Student: The target is the arabinose-binding domain of a Streptomyces alpha-L-arabinofuranosidase B protein: MVEMVNLQSFNRQDMYIQSHNFEGELNPFDPNRKSRFVFQVERGNAFDGTETAPTVRFKSVRLDEGNFYLRHRNFRLYLEAWNPPAPVDGFLDDSLYFLRGGKAGNVDAGWVSLQSFNFRDRWIRHRDYHVYVESLGVNPASAKEDATFKMVPTSWFFLEP

The starting design is a 68-residue minibinder: MEYYKEKRKEKLEKQLKSSDKELVKENPEELEIFKKKHPNLSKEEAIKKFLKEFKKQLKLELEDLEDD

The two are predicted to dock like this:
Amino acid sequence: MVEMVNLQSFNRQDMYIQSHNFEGELNPFDPNRKSRFVFQVERGNAFDGTETAPTVRFKSVRLDEGNFYLRHRNFRLYLEAWNPPAPVDGFLDDSLYFLRGGKAGNVDAGWVSLQSFNFRDRWIRHRDYHVYVESLGVNPASAKEDATFKMVPTSWFFLEP
Amino acid sequence: MEYYKEKRKEKLEKQLKSSDKELVKENPEELEIFKKKHPNLSKEEAIKKFLKEFKKQLKLELEDLEDD
């Protein structure tokens, strides 16, 4: 069975990352638009400079024919196609994130943070209902909470865990 | 961009035109999830209810894609 998740915000727990107009946004879950909020998780491992650590990529279930992934571009999160045989312009690194314990919350409760593979000081976070890949040291004290999410198991068929 | 939306639309429309037998055959994991959520239904009742809900979701996905 393919692993599919919603990405629930830690500090806005009624809200989830969705792809809308090919941009990452933070919005309340909409049961009439479930596939916007569902991502297929592709797990891997990568060397982080000290050890091999777990990684993830998030693939759209909505536009699955085009291999669309969440990736950063100019430090905003977008949904973009990876089109072989020319995966140039850094797409593979831009779409790759280390799966780390949450900058906030309790890891035992499932809270995680997603560190950019190619910009190691930057993390997936929400701000003003948009999703960015930013350093947490340049933002208000809540930046660690903004960068914390839960990967909640789900299915595009609307089945909840 | 528009190409992939059309590809997804074609897939959804094909699924909506598929026979019940084809939908069950092509979506075994989704049916299994549904059965686990409804353990008191007989196999035949579970399949019937699954198909009704699955087709409802396919229609919602198609509508959402066209609104985008």

Where do they meet?

Tutor: Binder helix 1 lies against the target's Phe22 and its Arg62 to Phe68 stretch. Helix 4 faces the target's Arg33, Arg36 and Arg62, and a loop carrying Trp156, Phe157 and Phe158. All structures and changes in binding here are computed, not measured.

Student: Binder Tyr4 rests on target Glu65, Gly66 and Phe68 and hydrogen-bonds to Asn83; binder Glu6 has no steady contact. Would Y4F+E6K compromise the hold?

Tutor: Unlikely; the predicted hold stays about the same, so the start remains the running best. Phe4 keeps the packing without the hydrogen bond, and Lys6 makes no lasting contact. The hydroxyl seems dispensable.

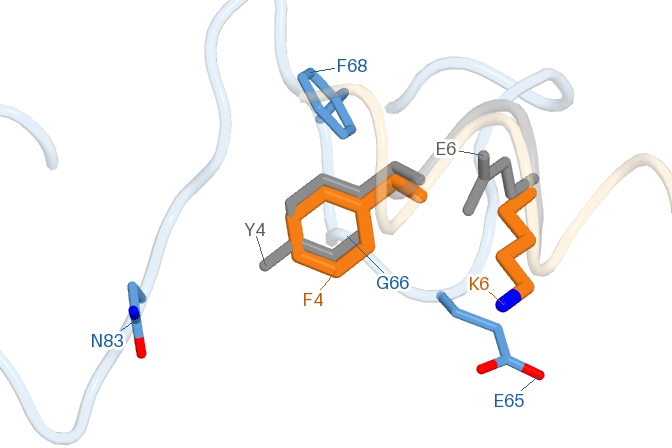
Y4F+E6K near target Glu65, Gly66, Phe68 and Asn83, with old side chains gray, new ones orange and target residues blue. In every panel, a dashed line is a polar contact in that particular model; the text goes by what most predictions agree on, which may be fewer bonds.

Student: Binder Leu60 grazes target Asn32, while binder Asp64 and Asp68 form salt bridges with the target's arginines. Is L60F+D64E+D68W expected to keep, gain or lose binding?

Tutor: Likely to lose it, and its placement is uncertain. Trading an acid for a bulky ring beside arginines may contribute.

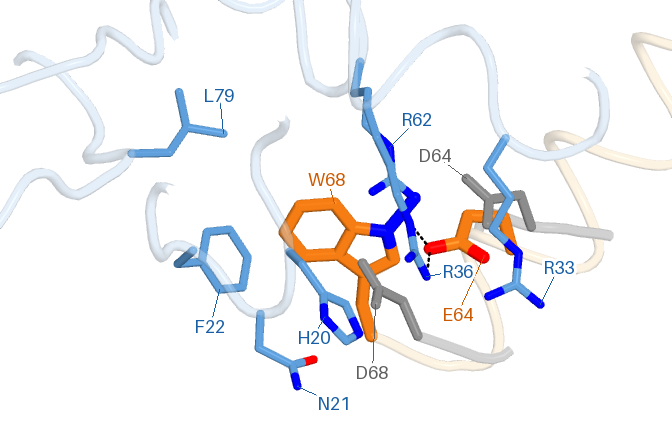
D64E+D68W near target Arg33, Arg36 and Arg62.

Student: Y4G+L65Q replaces that packed tyrosine and a leucine brushing target Arg62 and Leu63. Does it retain less affinity than the running best?

Tutor: Yes, less is predicted, with no reliable pose. Glycine removes the ring and may loosen helix 1.

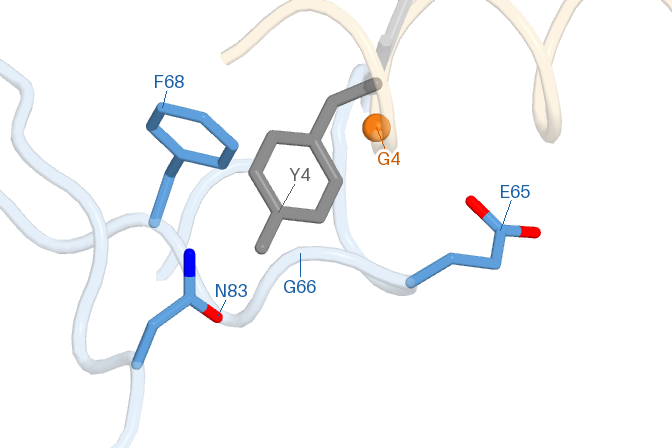
Y4G near target Glu65, Gly66, Phe68 and Asn83.

Student: Y4R+K37L changes Tyr4 again, plus a lysine skimming the target's tail from Leu159 onward. How would you classify it?

Tutor: Affinity-reducing, by prediction, with the pose in doubt. Only phenylalanine has preserved predicted binding at position 4, suggesting that a ring matters, though each design carries a second change.

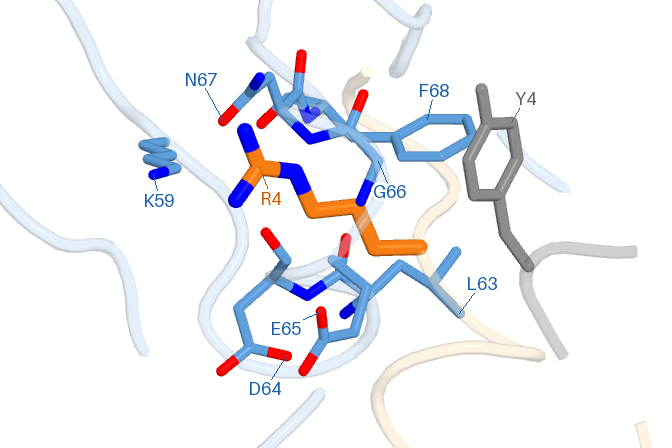
Y4R, laid onto the earlier design's pose, near target Glu65, Gly66 and Phe68.

Student: Binder Arg8 lies against target Arg62, hydrogen-bonds to its backbone and pairs with target Asp64. Binder Glu53 leans on target Phe157 and Phe158. Would R8Y+E53Q weaken the hold?

Tutor: Unlikely; it would probably tighten, making this the running best. Tyr8 packs against target Arg62 and Leu63, Gln53 hydrogen-bonds to the target's Leu159 backbone, and binder Glu61 gains a salt bridge to Arg62. Removing a positive charge beside that arginine may help, but the changes share the credit.

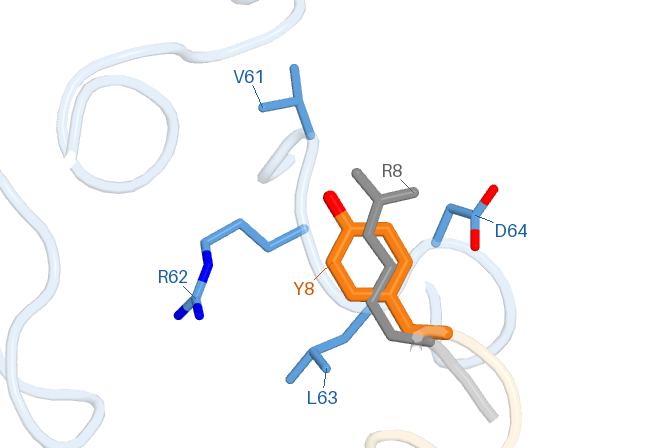
R8Y near target Val61, Arg62, Leu63 and Asp64.

Student: Binder Met1 touches target Phe22 and Phe68; binder Glu61 bonds to target Ser35 and Arg62. Should M1V+E61Y keep, gain or lose binding?

Tutor: Likely to lose. Val1 reaches only Phe22. Tyr61 contacts target Lys34, Ser35 and Trp156, but these apparently cannot offset the lost salt bridge and reduced packing at position 1.

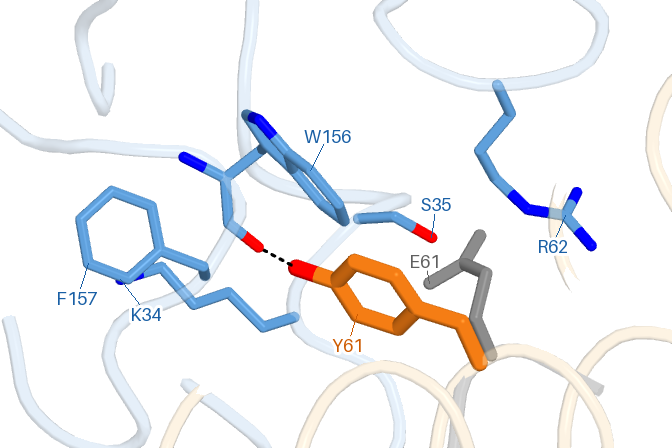
E61Y near target Lys34, Ser35, Arg62 and Trp156.

Student: Y8F+E29D+L65V alters the new tyrosine, a glutamate grazing target Met1, and the lightly touching Leu65. Is less affinity retained?

Tutor: Yes, the prediction is lower. Phe8 keeps its packing and adds target Trp156, Asp29 rests on target Met1, and Val65 brushes Arg62. Binder Ile33 loses target Met1, but the contacts offer no clear explanation.

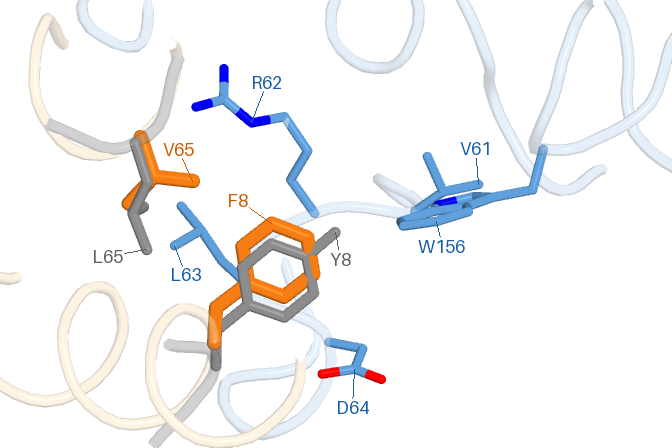
Y8F+L65V near target Arg62, Leu63 and Trp156.

Student: Neither Phe34 nor Lys56 of the binder steadily touches the target. Is F34Y+K56E enhancing, reducing or neutral?

Tutor: Predicted to be about neutral, so it is not carried forward. The replacements also make no steady contact, which probably explains it.

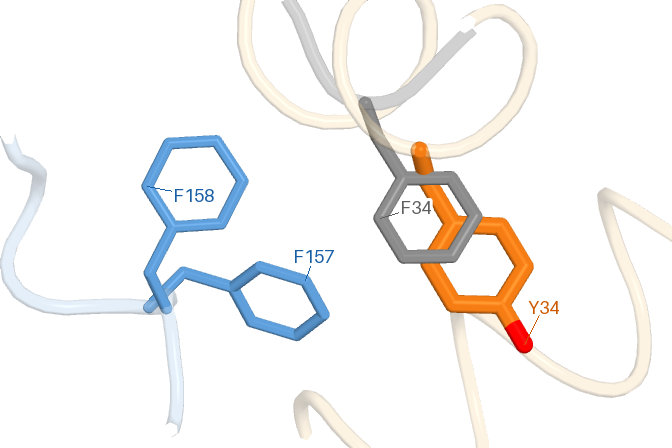
F34Y near target Phe157 and Phe158.

Student: Y8T+K11Y+D64Q replaces the packed Tyr8, a lysine paired with target Asp64, and the binder's aspartate bridging target Arg33, Arg36 and Arg62. Would the hold suffer?

Tutor: Yes, probably severely, and no dependable pose emerges. A ring and two paired charges disappear together, so any could be responsible.

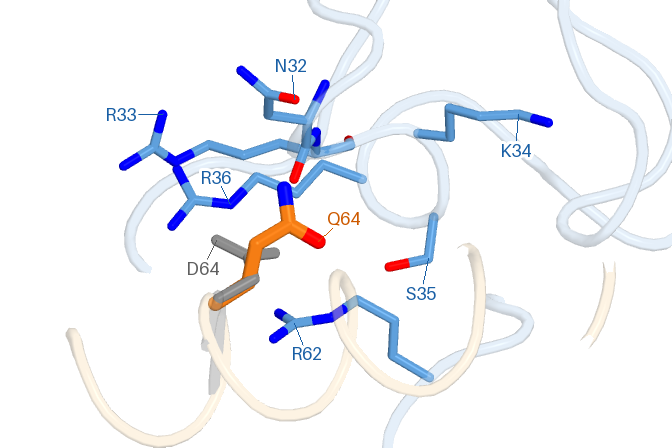
D64Q, laid onto the earlier design's pose, near target Arg33, Arg36 and Arg62.

Student: Binder Lys5 lies on target Leu63, which binder Leu65 only brushes. What is expected of binding with K5R+L65N?

Tutor: Likely kept at about the same level, leaving the running best unchanged. Arg5 adds target Phe22, while Asn65 remains peripheral. Arginine is long and positive like lysine, which may explain the tolerance.

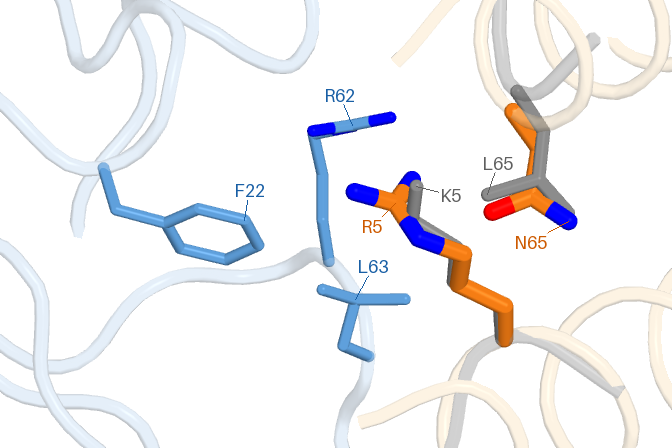
K5R+L65N near target Phe22, Arg62 and Leu63.

Student: Binder Ile33 touches target Met1, and binder Asp68 pairs with target Arg36 and Arg62. Does I33F+D68E retain less affinity?

Tutor: No, it is predicted to hold more and becomes the running best. Phe33, on helix 3, spreads across target Pro153, Thr154, Ser155 and Phe158, while Glu68 keeps the Arg62 bridge. Binder Glu30 gains hydrogen bonds to target Ser155 and the Trp156 backbone. The ring plausibly seats helix 3 against this loop, though its effect is not isolated.

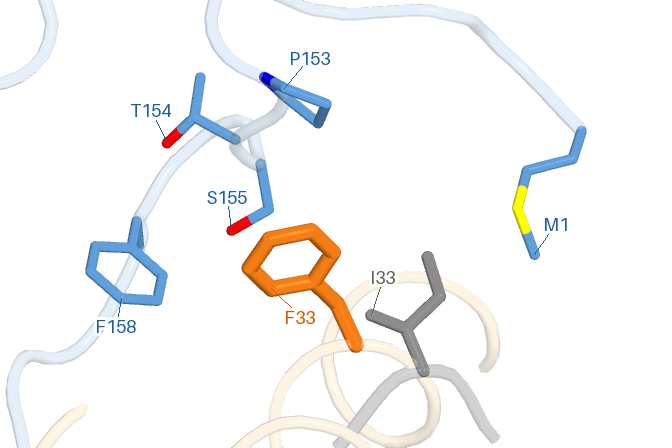
I33F near target Pro153, Thr154, Ser155 and Phe158.

Student: Binder Tyr3 skims target Glu65, and binder Gln57 rests on target Lys34 and Phe157. How does Y3F+Q57Y classify?

Tutor: Predicted to reduce affinity. Phe3 makes no steady contact. Tyr57 reaches target Ser35, Trp156, Phe157 and Leu159, but binder Glu30 loses both hydrogen bonds. The larger ring may disturb how helix 3 meets the loop.

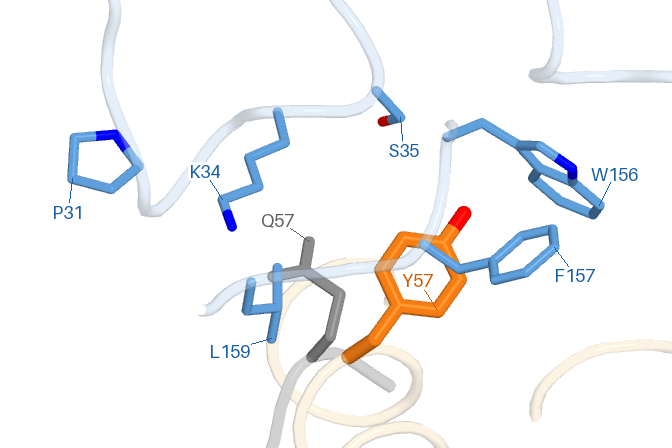
Q57Y near target Ser35, Trp156, Phe157 and Leu159.

Student: M1F+Y8D replaces the methionine on target Phe22 and Phe68, and the tyrosine on target Arg62 and Leu63. Would it compromise the hold?

Tutor: Yes, a large loss is predicted, with an unsettled pose. Aspartate offers little nonpolar surface and may be repelled by target Asp64, although Phe1 could also contribute.

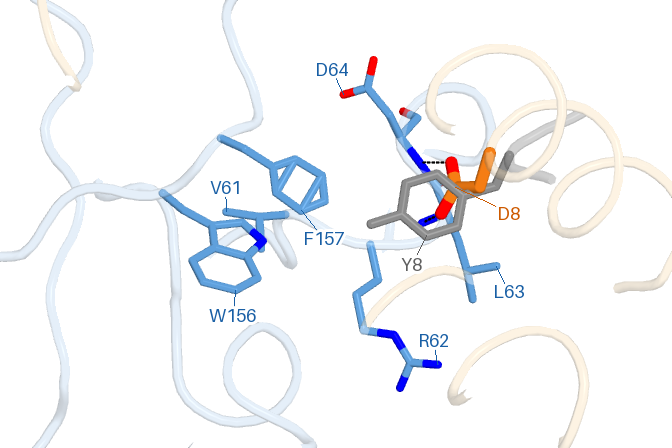
Y8D near target Arg62, Leu63 and Asp64.

Student: F33Q+E61N changes the ring on the target's Pro153 loop and the acid bonded to target Ser35 and Arg62. Would binding be kept, gained or lost?

Tutor: Likely lost, by a wide margin. Gln33 touches target Met1 and hydrogen-bonds to Ser155, but the ring's packing is gone, as are binder Glu30's hydrogen bonds. Asn61 hardly reaches the target. Two anchors seem to weaken at once.

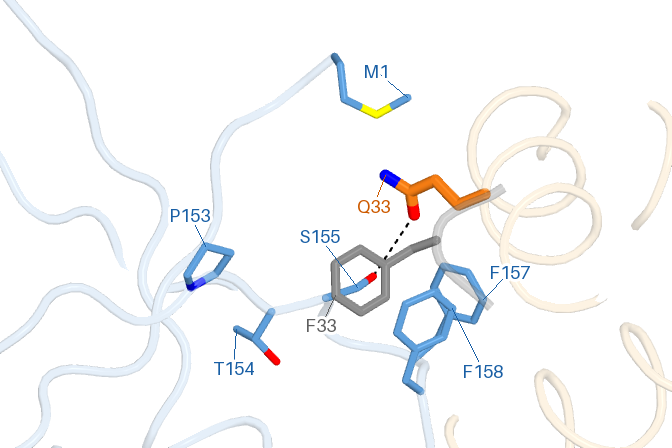
F33Q near target Met1, Pro153, Ser155 and Phe158.

Student: E61A+L65G trims that same acid and the leucine grazing target Arg62 and Leu63. Is less affinity retained?

Tutor: Yes, far less is predicted, and the placement is unreliable. Alanine cannot make Glu61's polar bonds, and glycine may fray helix 4.

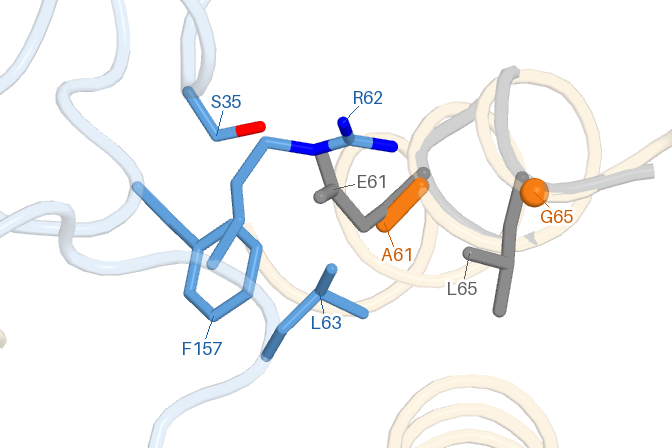
E61A+L65G, laid onto the earlier design's pose, near target Ser35, Arg62 and Leu63.

Student: Binder Lys11 pairs with target Asp64, binder Leu58 has no steady contact, and binder Glu68 pairs with target Arg62. Classify K11Y+L58V+E68K.

Tutor: Strongly affinity-reducing in the prediction, without a trustworthy pose. Neither salt bridge can survive, and Lys68 would probably be repelled by the target's arginines.

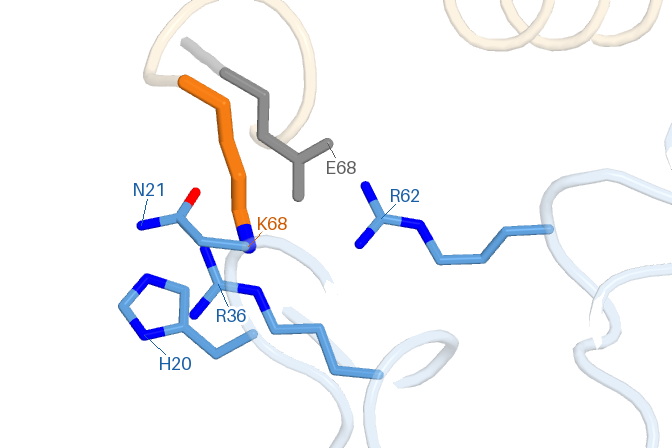
E68K near target Arg36 and Arg62.

Student: Binder Phe54 packs against target Phe157, and binder Glu61 still holds target Ser35 and Arg62. Would F54Q+E61G loosen the grip?

Tutor: Yes, probably greatly, and the pose is doubtful. Every design replacing Glu61 fares worse, suggesting that its charge and reach matter, though it never changes alone.

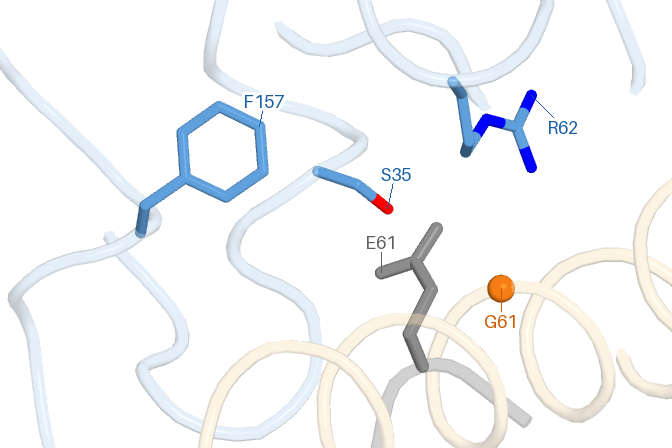
E61G near target Ser35, Arg62 and Phe157.

Student: Binder Gln15 and His38 make no steady contact, and binder Glu29 touches target Met1. Is Q15M+E29H+H38N expected to keep, gain or lose binding?

Tutor: Likely to gain, making it the running best. Met15 and binder Tyr8 now pack against target Trp156. His29 lies on target Val2, Met4 and Ser155 and hydrogen-bonds to the Thr154 backbone, while Asn38 stays unengaged. Covering more nonpolar surface plausibly helps, through either new contact site or both.

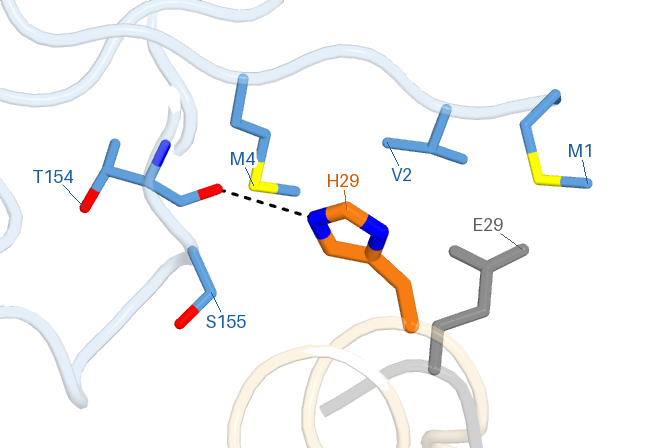
E29H near target Val2, Met4, Thr154 and Ser155.

Student: Binder Glu30 hydrogen-bonds to target Ser155 and the Trp156 backbone; binder Phe54 lies on target Trp156 and Phe157. Does E30L+F54V retain less affinity?

Tutor: Yes, less is predicted. Leu30 packs along the loop without those hydrogen bonds, and Val54 loses steady contact. The pose shifts, and binder Tyr8 and Leu12 leave Trp156. Nonpolar packing at position 30 apparently cannot make up for these losses.

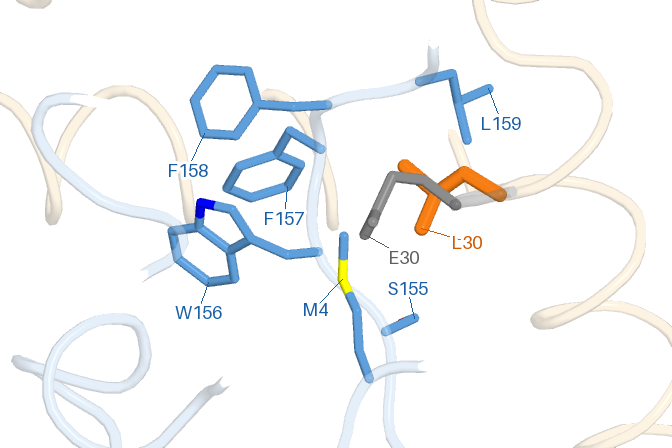
E30L near target Ser155, Trp156 and Phe157.

Student: Which design is best overall?

Tutor: The one carrying R8Y+E53Q+I33F+D68E+Q15M+E29H+H38N, with a confidently modelled interface and far better predicted binding than the start: MEYYKEKYKEKLEKMLKSSDKELVKENPHELEFFKKKNPNLSKEEAIKKFLKQFKKQLKLELEDLEDE

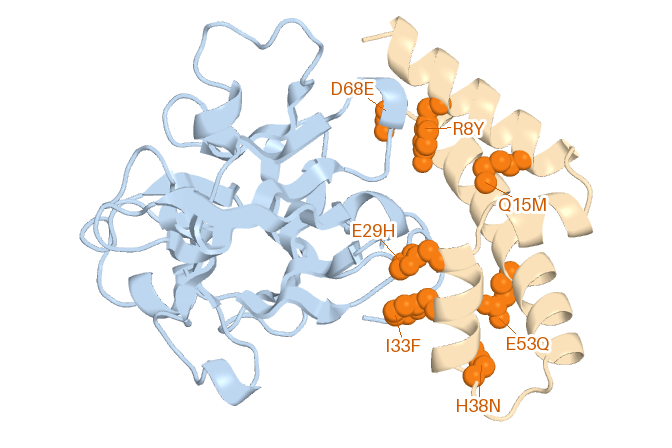
The whole final complex, with the target pale blue, the binder pale orange and side chains differing from the start as orange spheres.

Student: What does this target want from a binder?

Tutor: The predictions favor rings and nonpolar side chains around the target's Trp156 loop: binder Tyr8, Leu12, Met15, Phe33 and Phe54, with His29 and Glu30 supplying hydrogen bonds. They favor acids at binder positions 61, 64 and 68 facing the target's arginines, Lys11 opposite target Asp64, and a ring at position 4 against target Phe68.

They disfavor removing or reversing those charges, putting small polar residues at position 8, stripping the rings at 4, 33 or 54, and placing tyrosine at 57 or 61, where extra contacts come with lost polar bonds. Since every design combines changes, each single-position preference remains an inference.